Substitutions in a minibinder against an archaeal protein adenylyltransferase

The binder covers a largely helical surface of an archaeal protein adenylyltransferase, where exposed nonpolar side chains are bordered by charged residues and by neighbouring strands and loops. It is a 78-residue minibinder that meets this surface with helices 1 and 4, together with helix 2 and the loop after it.

Target sequence: MIKRDIVLGRLDELLPELKKNYKVKEIGLFGSVARNEYKTGSDIDFLVEFEKGADLFDLAALGIFLEDEFESKVDIISKRAVRDELKSRIFSEVVYAHA

Starting binder sequence: SLSPEEVQKIFKEVAEIALAPFGTGENLFPEEYPGGYDEQIEYLEKQLSADKGNSEESKFRRRIIIRAIEILKKLKNQ

This is the structural model for those sequences.
Amino acid sequence: MIKRDIVLGRLDELLPELKKNYKVKEIGLFGSVARNEYKTGSDIDFLVEFEKGADLFDLAALGIFLEDEFESKVDIISKRAVRDELKSRIFSEVVYAHA
Amino acid sequence: SLSPEEVQKIFKEVAEIALAPFGTGENLFPEEYPGGYDEQIEYLEKQLSADKGNSEESKFRRRIIIRAIEILKKLKNQ
């Protein structure tokens, strides 16, 4: 079952690998999982700050990795790409992993 | 299954193939370099249709290409 604390706990465990192999600086949950409102079939929404030099294929590889880990569709949004009109909502609900 | 090293090797190979017609660039991250979405999508769709192998490497390469296309389509429609 997809719940915020389960996903965050797994992210905490994965964070060293994400930093080392996927150029992740920070990763957090937002959206329905972060609000504990997840429904089957929904994406798991991640907010990611990437290290400098990350590209489209770092984003793609991370998505594949997380989809395999959580056996669910994931949506990854780069923090730098969040549009101004969405910033307050997303940043107010995001819950970050920490190692 | 593929090791983390094999995953990174395949990812690098796909990135090199995807960048070939557009030249080398450090910064193809879509939110920082948004130009050319339609050209990039069309090129990747062509690469996807040409990739027909049954090896684990070929299957993983296609997953990467499919995901990249999905990302570009989402960014184009933002």
């Amino acid at each position: 079952m997809i719940k915020r604390d389960i996903v965050l706990g797994r992210l905490d465990e994965l964070l060293p690998e994400l930093k080392k192999n996927y150029k992740v600086k920070e990763i957090g949950l937002f959206g329905s999982v972060a609000r504990n409102e997840y429904k089957t079939g929904s994406d798991i929404d991640f907010l990611v700050e990437f290290e400098k030099g990350a590209d489209l294929f770092d984003l793609a590889a991370l998505g594949i990795f997380l989809e395999d880990e959580f056996e669910s569709k994931v949506d990854i949004i780069s923090k730098r790409a969040v549009r101004d009109e969405l910033k307050s909502r997303i940043f107010s609900e995001v819950v970050y992993a920490h190692a | 299954s593929l090791s983390p090293e094999e995953v990174q090797k395949i990812f690098k190979e796909v990135a090199e193939i995807a960048l070939a017609p557009f030249g080398t660039g450090e910064n193809l991250f879509p939110e920082e370099y948004p130009g050319g979405y339609d050209e990039q999508i069309e090129y990747l769709e062509k690469q996807l249709s040409a990739d027909k192998g049954n090896s684990e490497e070929s299957k993983f390469r296609r997953r990467i290409i499919i995901r990249a296309i999905e990302i570009l389509k989402k960014l184009k429609n933002q």

All structures and effects on binding here are computed, so they are plausible estimates and not measurements. Each step is compared with the parent sequence, the best design up to that point, and its substitutions are carried forward only where stated.

Step 1. Lys74→His, in helix 4, is predicted to be neutral. The lysine forms a salt bridge with target Asp75, whereas the histidine finds no lasting partner. Elsewhere, binder Gln8 comes to rest against target Asn21. The ion pair appears dispensable, as is often the case where water competes for the charges.

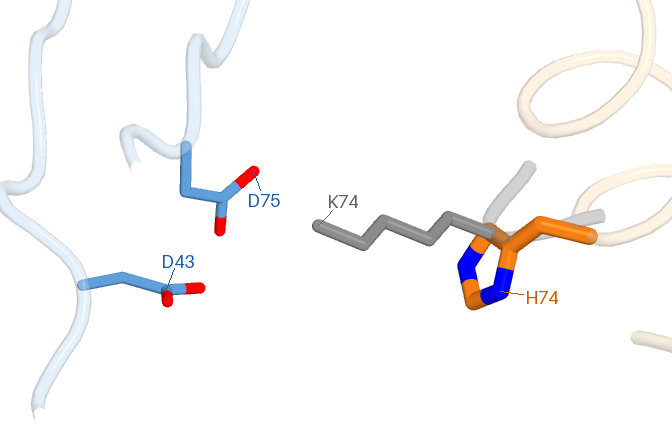
Lys74→His beside target Asp43 and Asp75, with the old side chain in gray, the new one in orange and target residues in blue. Only one of the repeated predictions is pictured each time, with dashes for its possible hydrogen bonds; only those that persist from model to model count as bonds in the text.

Step 2. With Leu28→Asn, in helix 2, predicted binding is unchanged. Both side chains only graze target Asp55 and Leu56, so exchanging a hydrocarbon for an amide probably sacrifices little buried surface. Binder Leu19 and Ile64 gain contact with target Phe57, without evident benefit.

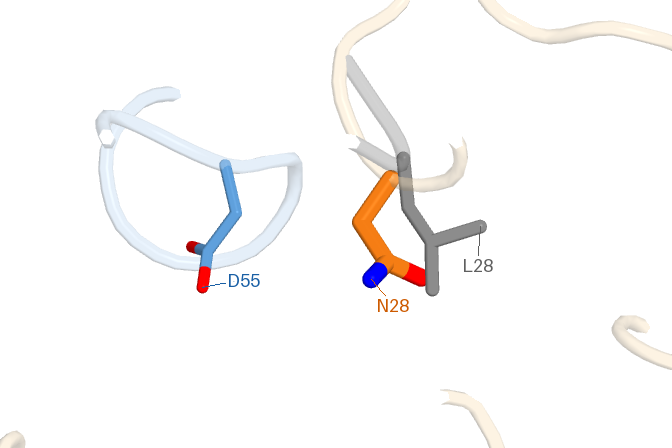
Leu28→Asn beside target Asp55.

Step 3. Arg63→Ile, in helix 4, underperforms in silico. The arginine lies against target Ile64 and pairs its charged tip with target Asp68. Isoleucine is shorter and cannot form that salt bridge, which may account for the decline. The variant cannot be placed reliably on the target, however, so its contacts are unknown.

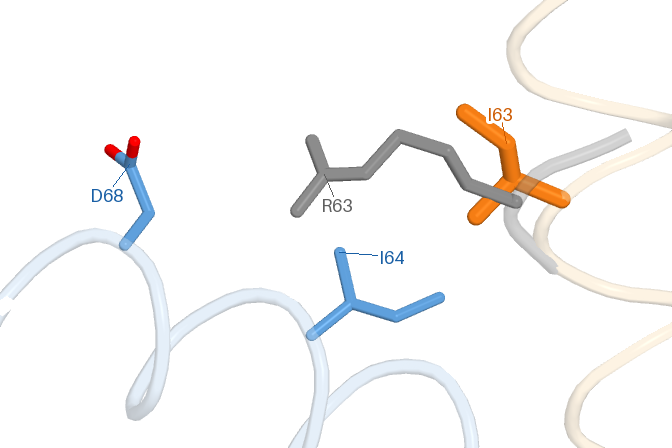
Arg63→Ile with target Ile64 and Asp68.

Step 4. Ala18→Ile + Ile64→Val, in helices 1 and 4, leaves predicted binding unchanged. Binder position 18 gives up its contact with target Phe57, while the new valine reaches that ring and still touches target Ile64. Binder Glu31 leaves target Arg80. The loss and gain around the ring may offset each other, although neither substitution is examined alone.

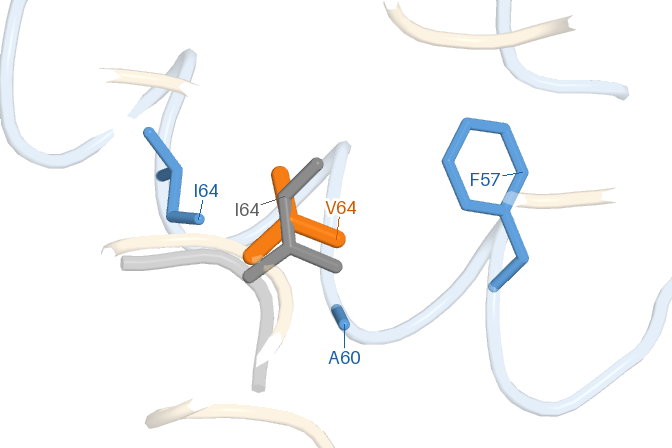
Ile64→Val with target Phe57, Ala60 and Ile64.

Step 5. With Phe11→Ile, in helix 1, predicted affinity rises sharply, and the variant becomes the parent sequence. The phenylalanine touches target Phe57 and Ala61, and the isoleucine keeps both while adding target Tyr22 and Asp58. Binder Val7, Gln8 and Pro30 gain contact with target Tyr22, Asn21 and Leu59, respectively, although binder Glu31 parts from target Arg80. A compact branched side chain plausibly lets helix 1 settle closer than a bulky ring allows, while keeping the contact nonpolar.

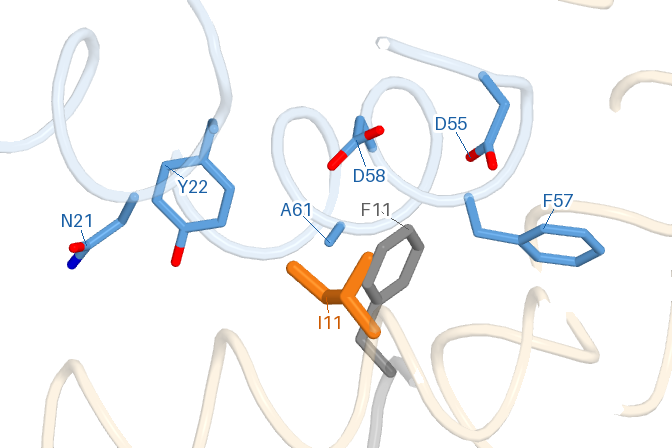
Phe11→Ile with target Asn21, Tyr22, Phe57, Asp58 and Ala61.

Step 6. Asn27→Pro + Phe60→Asn is predicted to be deleterious. In helix 2, the proline sits against target Asp55, which Asn27 only brushes. In helix 4, Asn60 loses the phenylalanine's contact with target Ile64. Binder Pro4 replaces Gln8 against target Asn21, and binder Ile11 leaves target Tyr22. Lost nonpolar packing is a reasonable explanation, but proline's constraint on the backbone could also contribute.

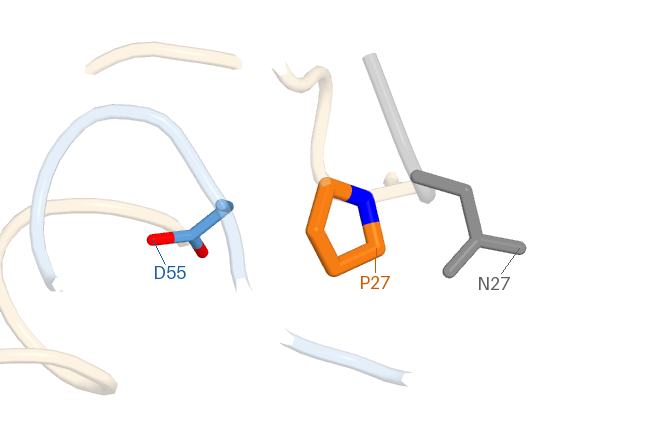
Asn27→Pro beside target Asp55, with the old binder superimposed on the new pose.

Step 7. Pro30→Met, in helix 2, is predicted to be neutral. The proline rests on target Leu56 and Leu59, whereas the methionine makes no persistent contact. Binder Phe29 and Glu31 lose target Arg80 and Ala81, respectively, and the salt bridge from binder Glu32 to target Arg80 disappears. The contacts do not explain why these losses are tolerated.

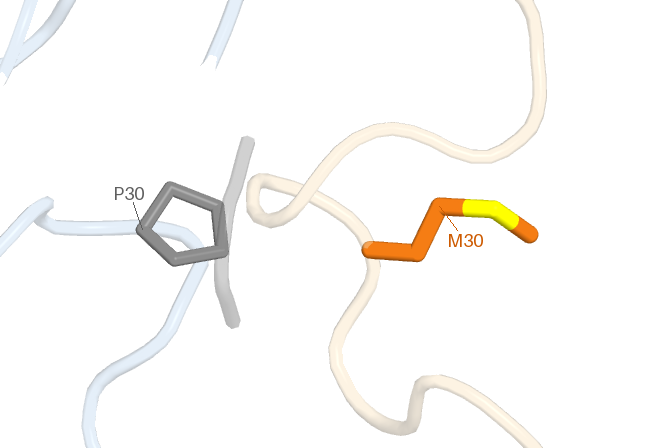
Pro30→Met with the old binder superimposed on the new pose and no target residue near enough to draw.

Step 8. Predicted binding is unchanged by Ile65→Leu, in helix 4. Neither residue consistently touches the target. An exchange between nonpolar side chains of the same size, outside the contact surface, presumably leaves the helix presented much as before.

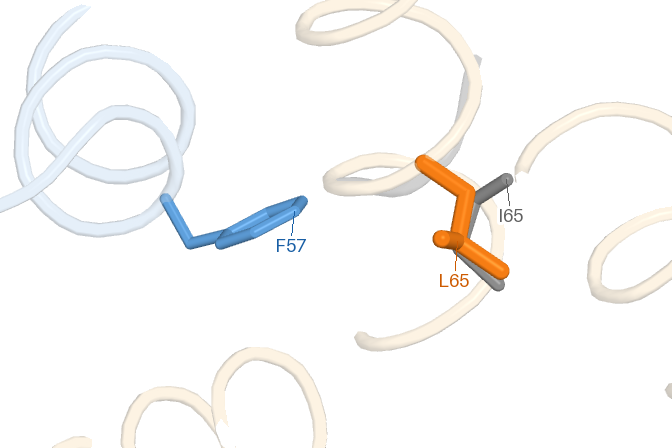
Ile65→Leu with target Phe57.

Step 9. Arg63→Glu + Gln78→Tyr reduces predicted binding. In helix 4, the glutamate still lies against target Ile64 but cannot form the salt bridge with target Asp68. At the binder's C terminus, glutamine and tyrosine alike only skim target Arg83. New contacts from binder Pro4 to target Lys20 and Asn21 do not compensate. Together with step 3, this suggests that a positive charge at binder position 63 is useful, though an effect of the tyrosine is not excluded.

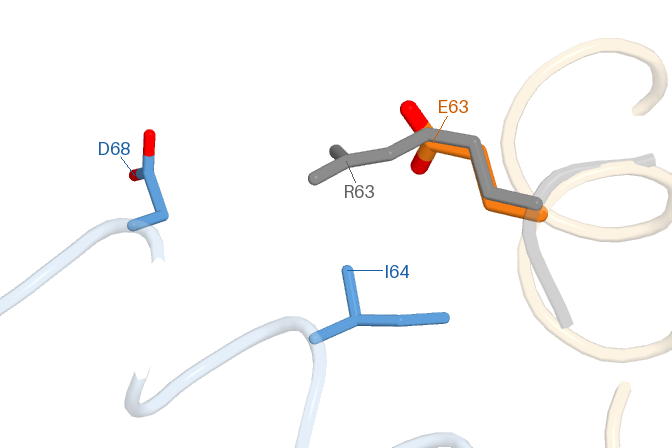
Arg63→Glu with target Ile64 and Asp68.

Step 10. With Glu32→Asp + Arg67→Val, predicted affinity falls steeply. The aspartate, in the loop after helix 2, preserves the salt bridge to target Arg80. In helix 4, Arg67 runs across target Ala60 and Gly63, pairs with target Glu67 and hydrogen-bonds to the backbone of target Val74. Valine touches target Ala60 and Ile64 but makes neither polar interaction. Binder Phe29 and Pro30 also lose target Ser78 and Leu59, respectively. Removal of the arginine is the likelier cause, although it is not isolated.

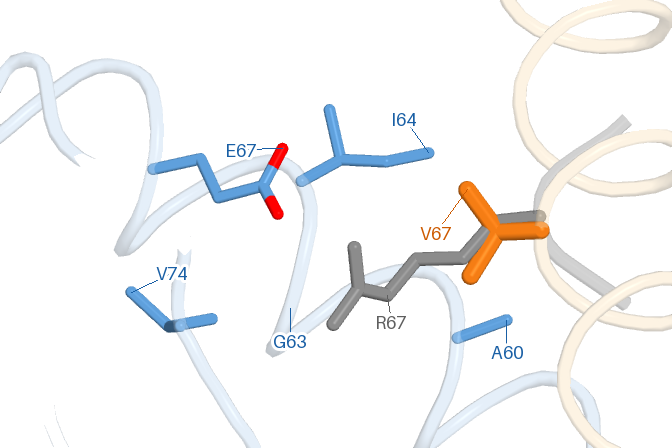
Arg67→Val with target Ala60, Gly63, Ile64, Glu67 and Val74.

Step 11. Ile64→Ser + Ile71→Trp, both in helix 4, is predicted to be strongly deleterious. In the parent sequence, binder Ile64 covers target Phe57, Ala61 and Ile64, and binder Ile71 covers target Leu56, Leu59 and Ala60. No dependable arrangement of the complex emerges for the variant. Serine may leave the nonpolar patch underfilled and tryptophan may crowd it, but their effects cannot be separated.

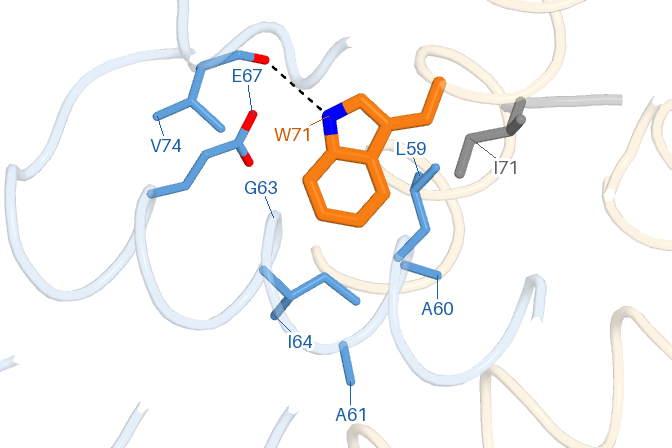
Ile71→Trp with target residues including Leu59, Ala60, Gly63 and Val74.

Step 12. Ile71→Ser underperforms in silico by a wide margin. The isoleucine extends from helix 4 onto target Leu56, Leu59 and Ala60, whereas the serine scarcely reaches the two leucines. Binder Ile11 also loses target Tyr22. This single substitution points directly to the importance of binder position 71, probably because a small polar side chain cannot shield this hydrophobic patch from water.

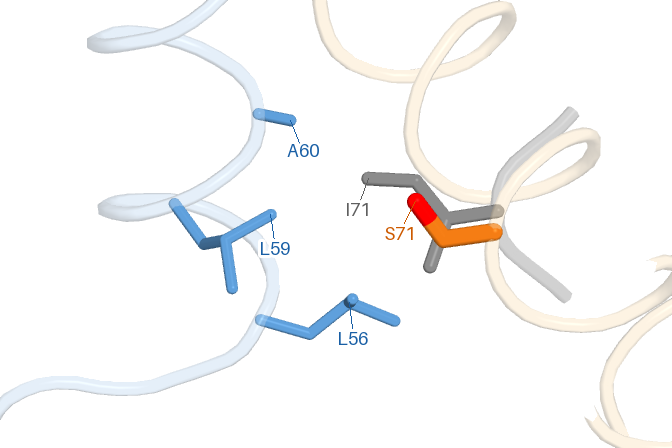
Ile71→Ser with target Leu56, Leu59 and Ala60.

Step 13. Predicted binding is greatly reduced by Ile11→Asn + Ala68→Leu. In helix 1, the asparagine retains target Phe57 but loses target Tyr22, Asp58 and Ala61. In helix 4, the leucine keeps the alanine's contacts with target Leu56 and Phe57 and adds target Ala60. Binder Val7, Gln8 and Leu44 separate from target Tyr22, Asn21 and Phe57, respectively. A polar amide may suit the nonpolar site poorly, the larger leucine may wedge the surfaces apart, or both may apply.

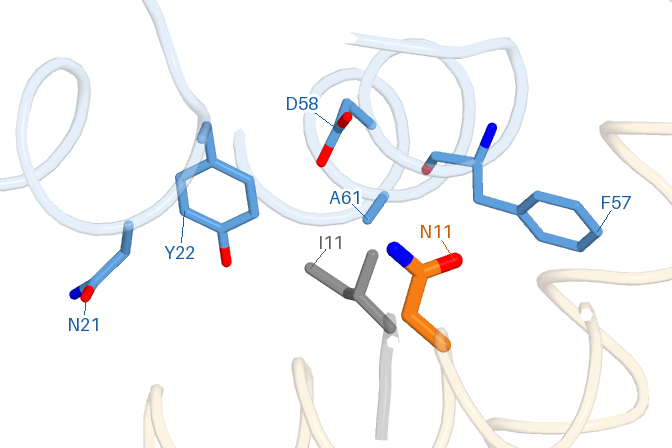
Ile11→Asn with target Asn21, Tyr22, Phe57, Asp58 and Ala61.

Step 14. Phe29→Pro + Arg67→Glu is predicted to be deleterious. The helix 2 phenylalanine contacts target Phe50, Ala54, Ser78 and Arg80, while the proline makes only glancing contact with target Ala54 and Arg80. Binder Pro30 shifts from target Leu56 toward target Phe50, Ala54 and Asp55. In helix 4, the new glutamate touches target Ala60 and Ile64 but brings a negative charge near target Glu67, and binder Phe60 leaves target Ile64. Both lost aromatic packing and charge repulsion could contribute.

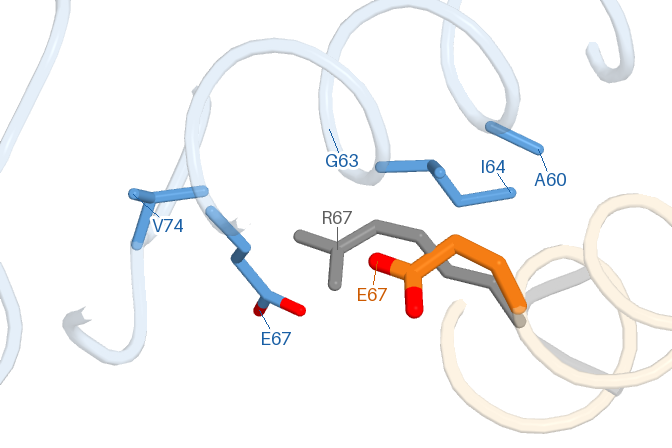
Arg67→Glu with target Ala60, Gly63, Ile64, Glu67 and Val74.

Step 15. With Ile64→Met + Arg67→Gln, both in helix 4, predicted affinity falls. The methionine keeps target Ala61 and Ile64 but loses target Phe57. The glutamine touches target Ala60 and Ile64 and hydrogen-bonds to target Glu67, in place of the arginine's salt bridge and its bond to the backbone of target Val74. Binder Ile11 and Leu44 lose target Tyr22 and Phe57, respectively. A neutral amide may be an incomplete substitute for arginine, though the methionine's share is unknown.

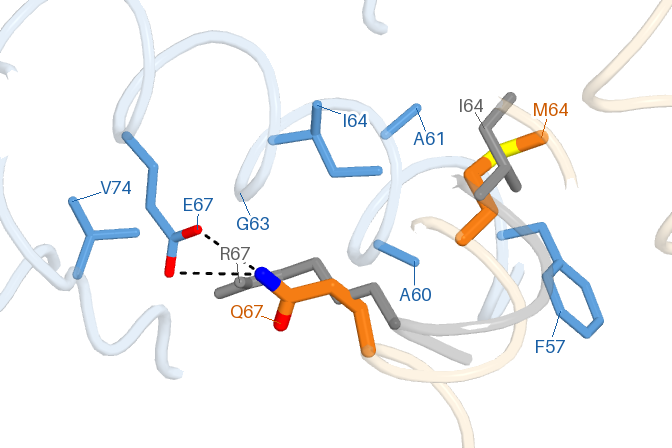
Ile64→Met + Arg67→Gln with target Phe57, Ala60, Ala61, Ile64, Glu67 and Val74.

Step 16. Ile64→Leu, in helix 4, is predicted to be beneficial and is carried into the parent sequence. The leucine keeps target Ala61 and Ile64 and, in this model, trades target Phe57 for Ala60. Binder Leu19 gains target Asp55, while binder Ile11 and Leu44 lose target Tyr22 and Phe57, respectively. These exchanges do not clearly explain the gain. Leucine branches farther from the backbone and generally suits helices better than isoleucine, so both fit and helix stability may contribute.

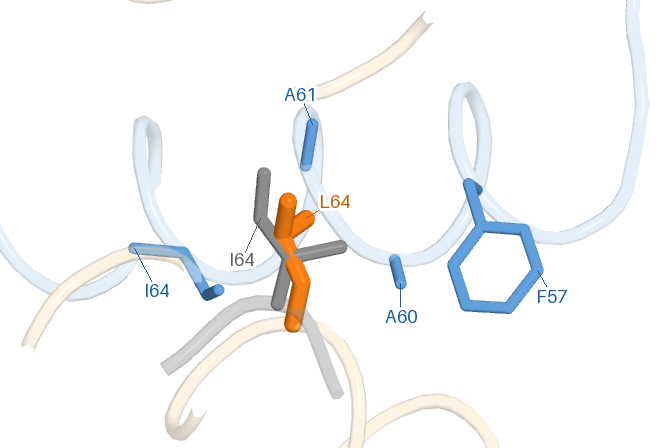
Ile64→Leu with target Phe57, Ala60, Ala61 and Ile64.

Step 17. Val7→Lys + Pro30→Met outperforms the parent sequence in silico, and both substitutions are kept. In helix 1, the lysine only grazes target Tyr22, against which the valine rests. In helix 2, the methionine lies on target Arg80 instead of the proline's partners, target Leu56 and Leu59. Binder Leu19 and Leu28 now meet target Leu56, and binder Phe29 exchanges target Arg80 for Leu59. Binder Ile11 loses target Asp58, and binder Asn27 loses a hydrogen bond to the backbone of target Gly53. Because Pro30→Met alone is neutral in step 7, the gain may come from the lysine, or from repacking that depends on binder Lys7 or Leu64.

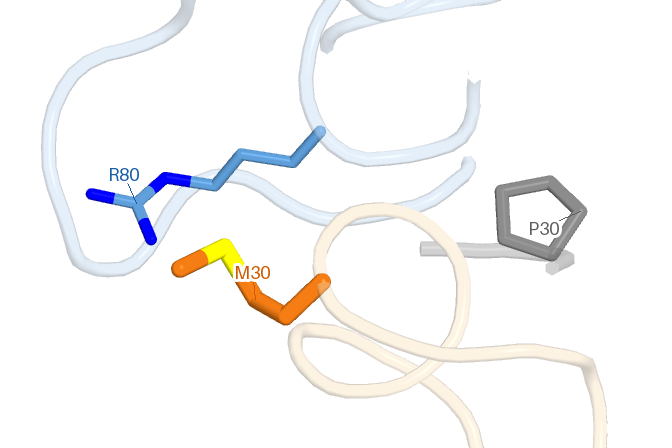
Pro30→Met beside target Arg80, with the old binder superimposed on the new pose.

Step 18. Gln8→Glu + Leu19→Val, both in helix 1, reduces predicted binding. The glutamine rests on target Asn21 and hydrogen-bonds to its backbone, while the glutamate, which lacks the amide donor, holds no stable contact. The leucine spans target Asp55, Leu56 and Phe57, of which the shorter valine just brushes the last. Binder Phe60 gains target Ile64, and binder Leu64 loses a contact with target Phe57 that is present in the current parent sequence. Either substitution could be responsible.

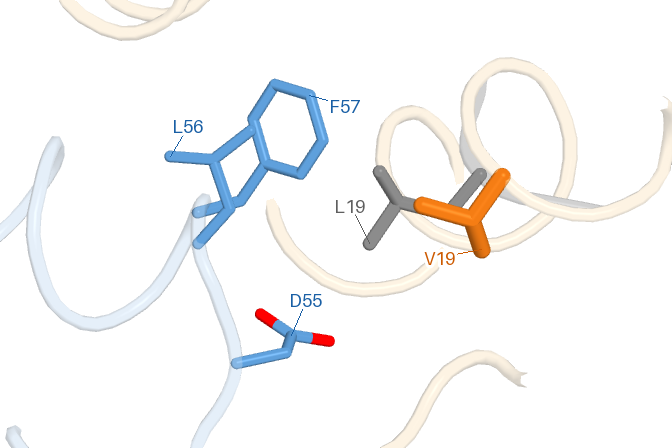
Leu19→Val with target Asp55, Leu56 and Phe57.

Step 19. Leu19→Lys, in helix 1, is predicted to be neutral. The leucine's packing against target Asp55, Leu56 and Phe57 gives way to a marginal contact with target Asp55. Binder Leu44 replaces Leu64 against target Phe57, and binder Phe60 gains target Ile64. The leucine at position 19 thus seems dispensable, which suggests that the decline in step 18 stems from Gln8→Glu or from a drawback specific to valine.

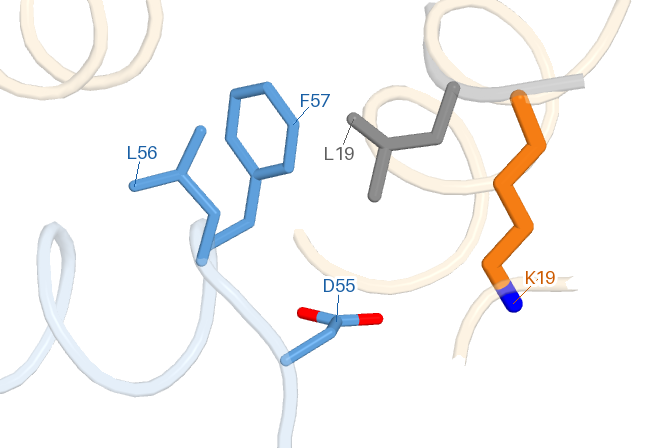
Leu19→Lys with target Asp55, Leu56 and Phe57.

The best design overall is that of step 17, which carries Val7→Lys + Phe11→Ile + Pro30→Met + Ile64→Leu. Its predicted binding is greatly improved over the start, and its interface is modelled with confidence.

Final binder sequence: SLSPEEKQKIIKEVAEIALAPFGTGENLFMEEYPGGYDEQIEYLEKQLSADKGNSEESKFRRRLIIRAIEILKKLKNQ

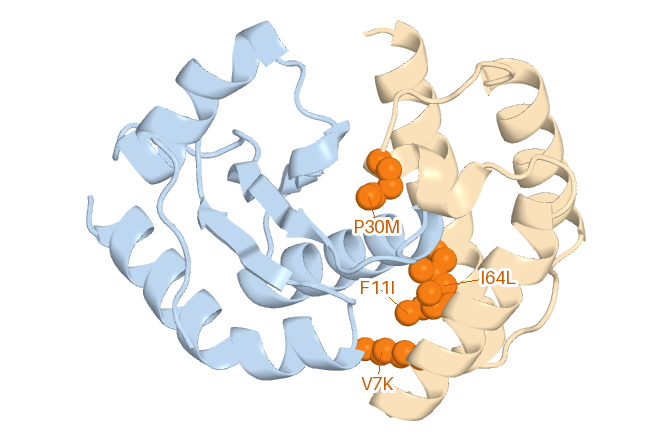
The whole final complex, with the target in pale blue, the binder in pale orange and side chains that differ from the start as orange spheres.

The predictions favor a binder that covers target Leu56, Phe57, Leu59, Ala60, Ala61 and Ile64 with medium-sized aliphatic side chains. Single substitutions support isoleucine over phenylalanine at binder position 11, leucine over isoleucine at 64, and isoleucine over serine at 71. Binder Val14, Ala15, Ala18, Ala68 and Leu72 complete this nonpolar face, and binder Phe29 extends it toward target Phe50 and Ser78, although their individual contributions are not isolated.

Around that face, the predictions favor arginines at binder positions 63 and 67, opposite target Asp68 and Glu67, and probably a glutamine at 8 to bond with the backbone of target Asn21. The evidence for positions 8 and 67 comes only from paired substitutions, as does the predicted benefit of binder Lys7 and Met30. Binder positions 19, 28, 65 and 74 each tolerate at least one alternative. The changes to avoid are a small polar residue at binder position 71 and loss of the positive charge at 63. On the weaker evidence of paired substitutions, the predictions also disfavor replacing binder Arg67 or Phe29, placing polar residues at 11, 60 or 64, and adding bulk at 68 or 71.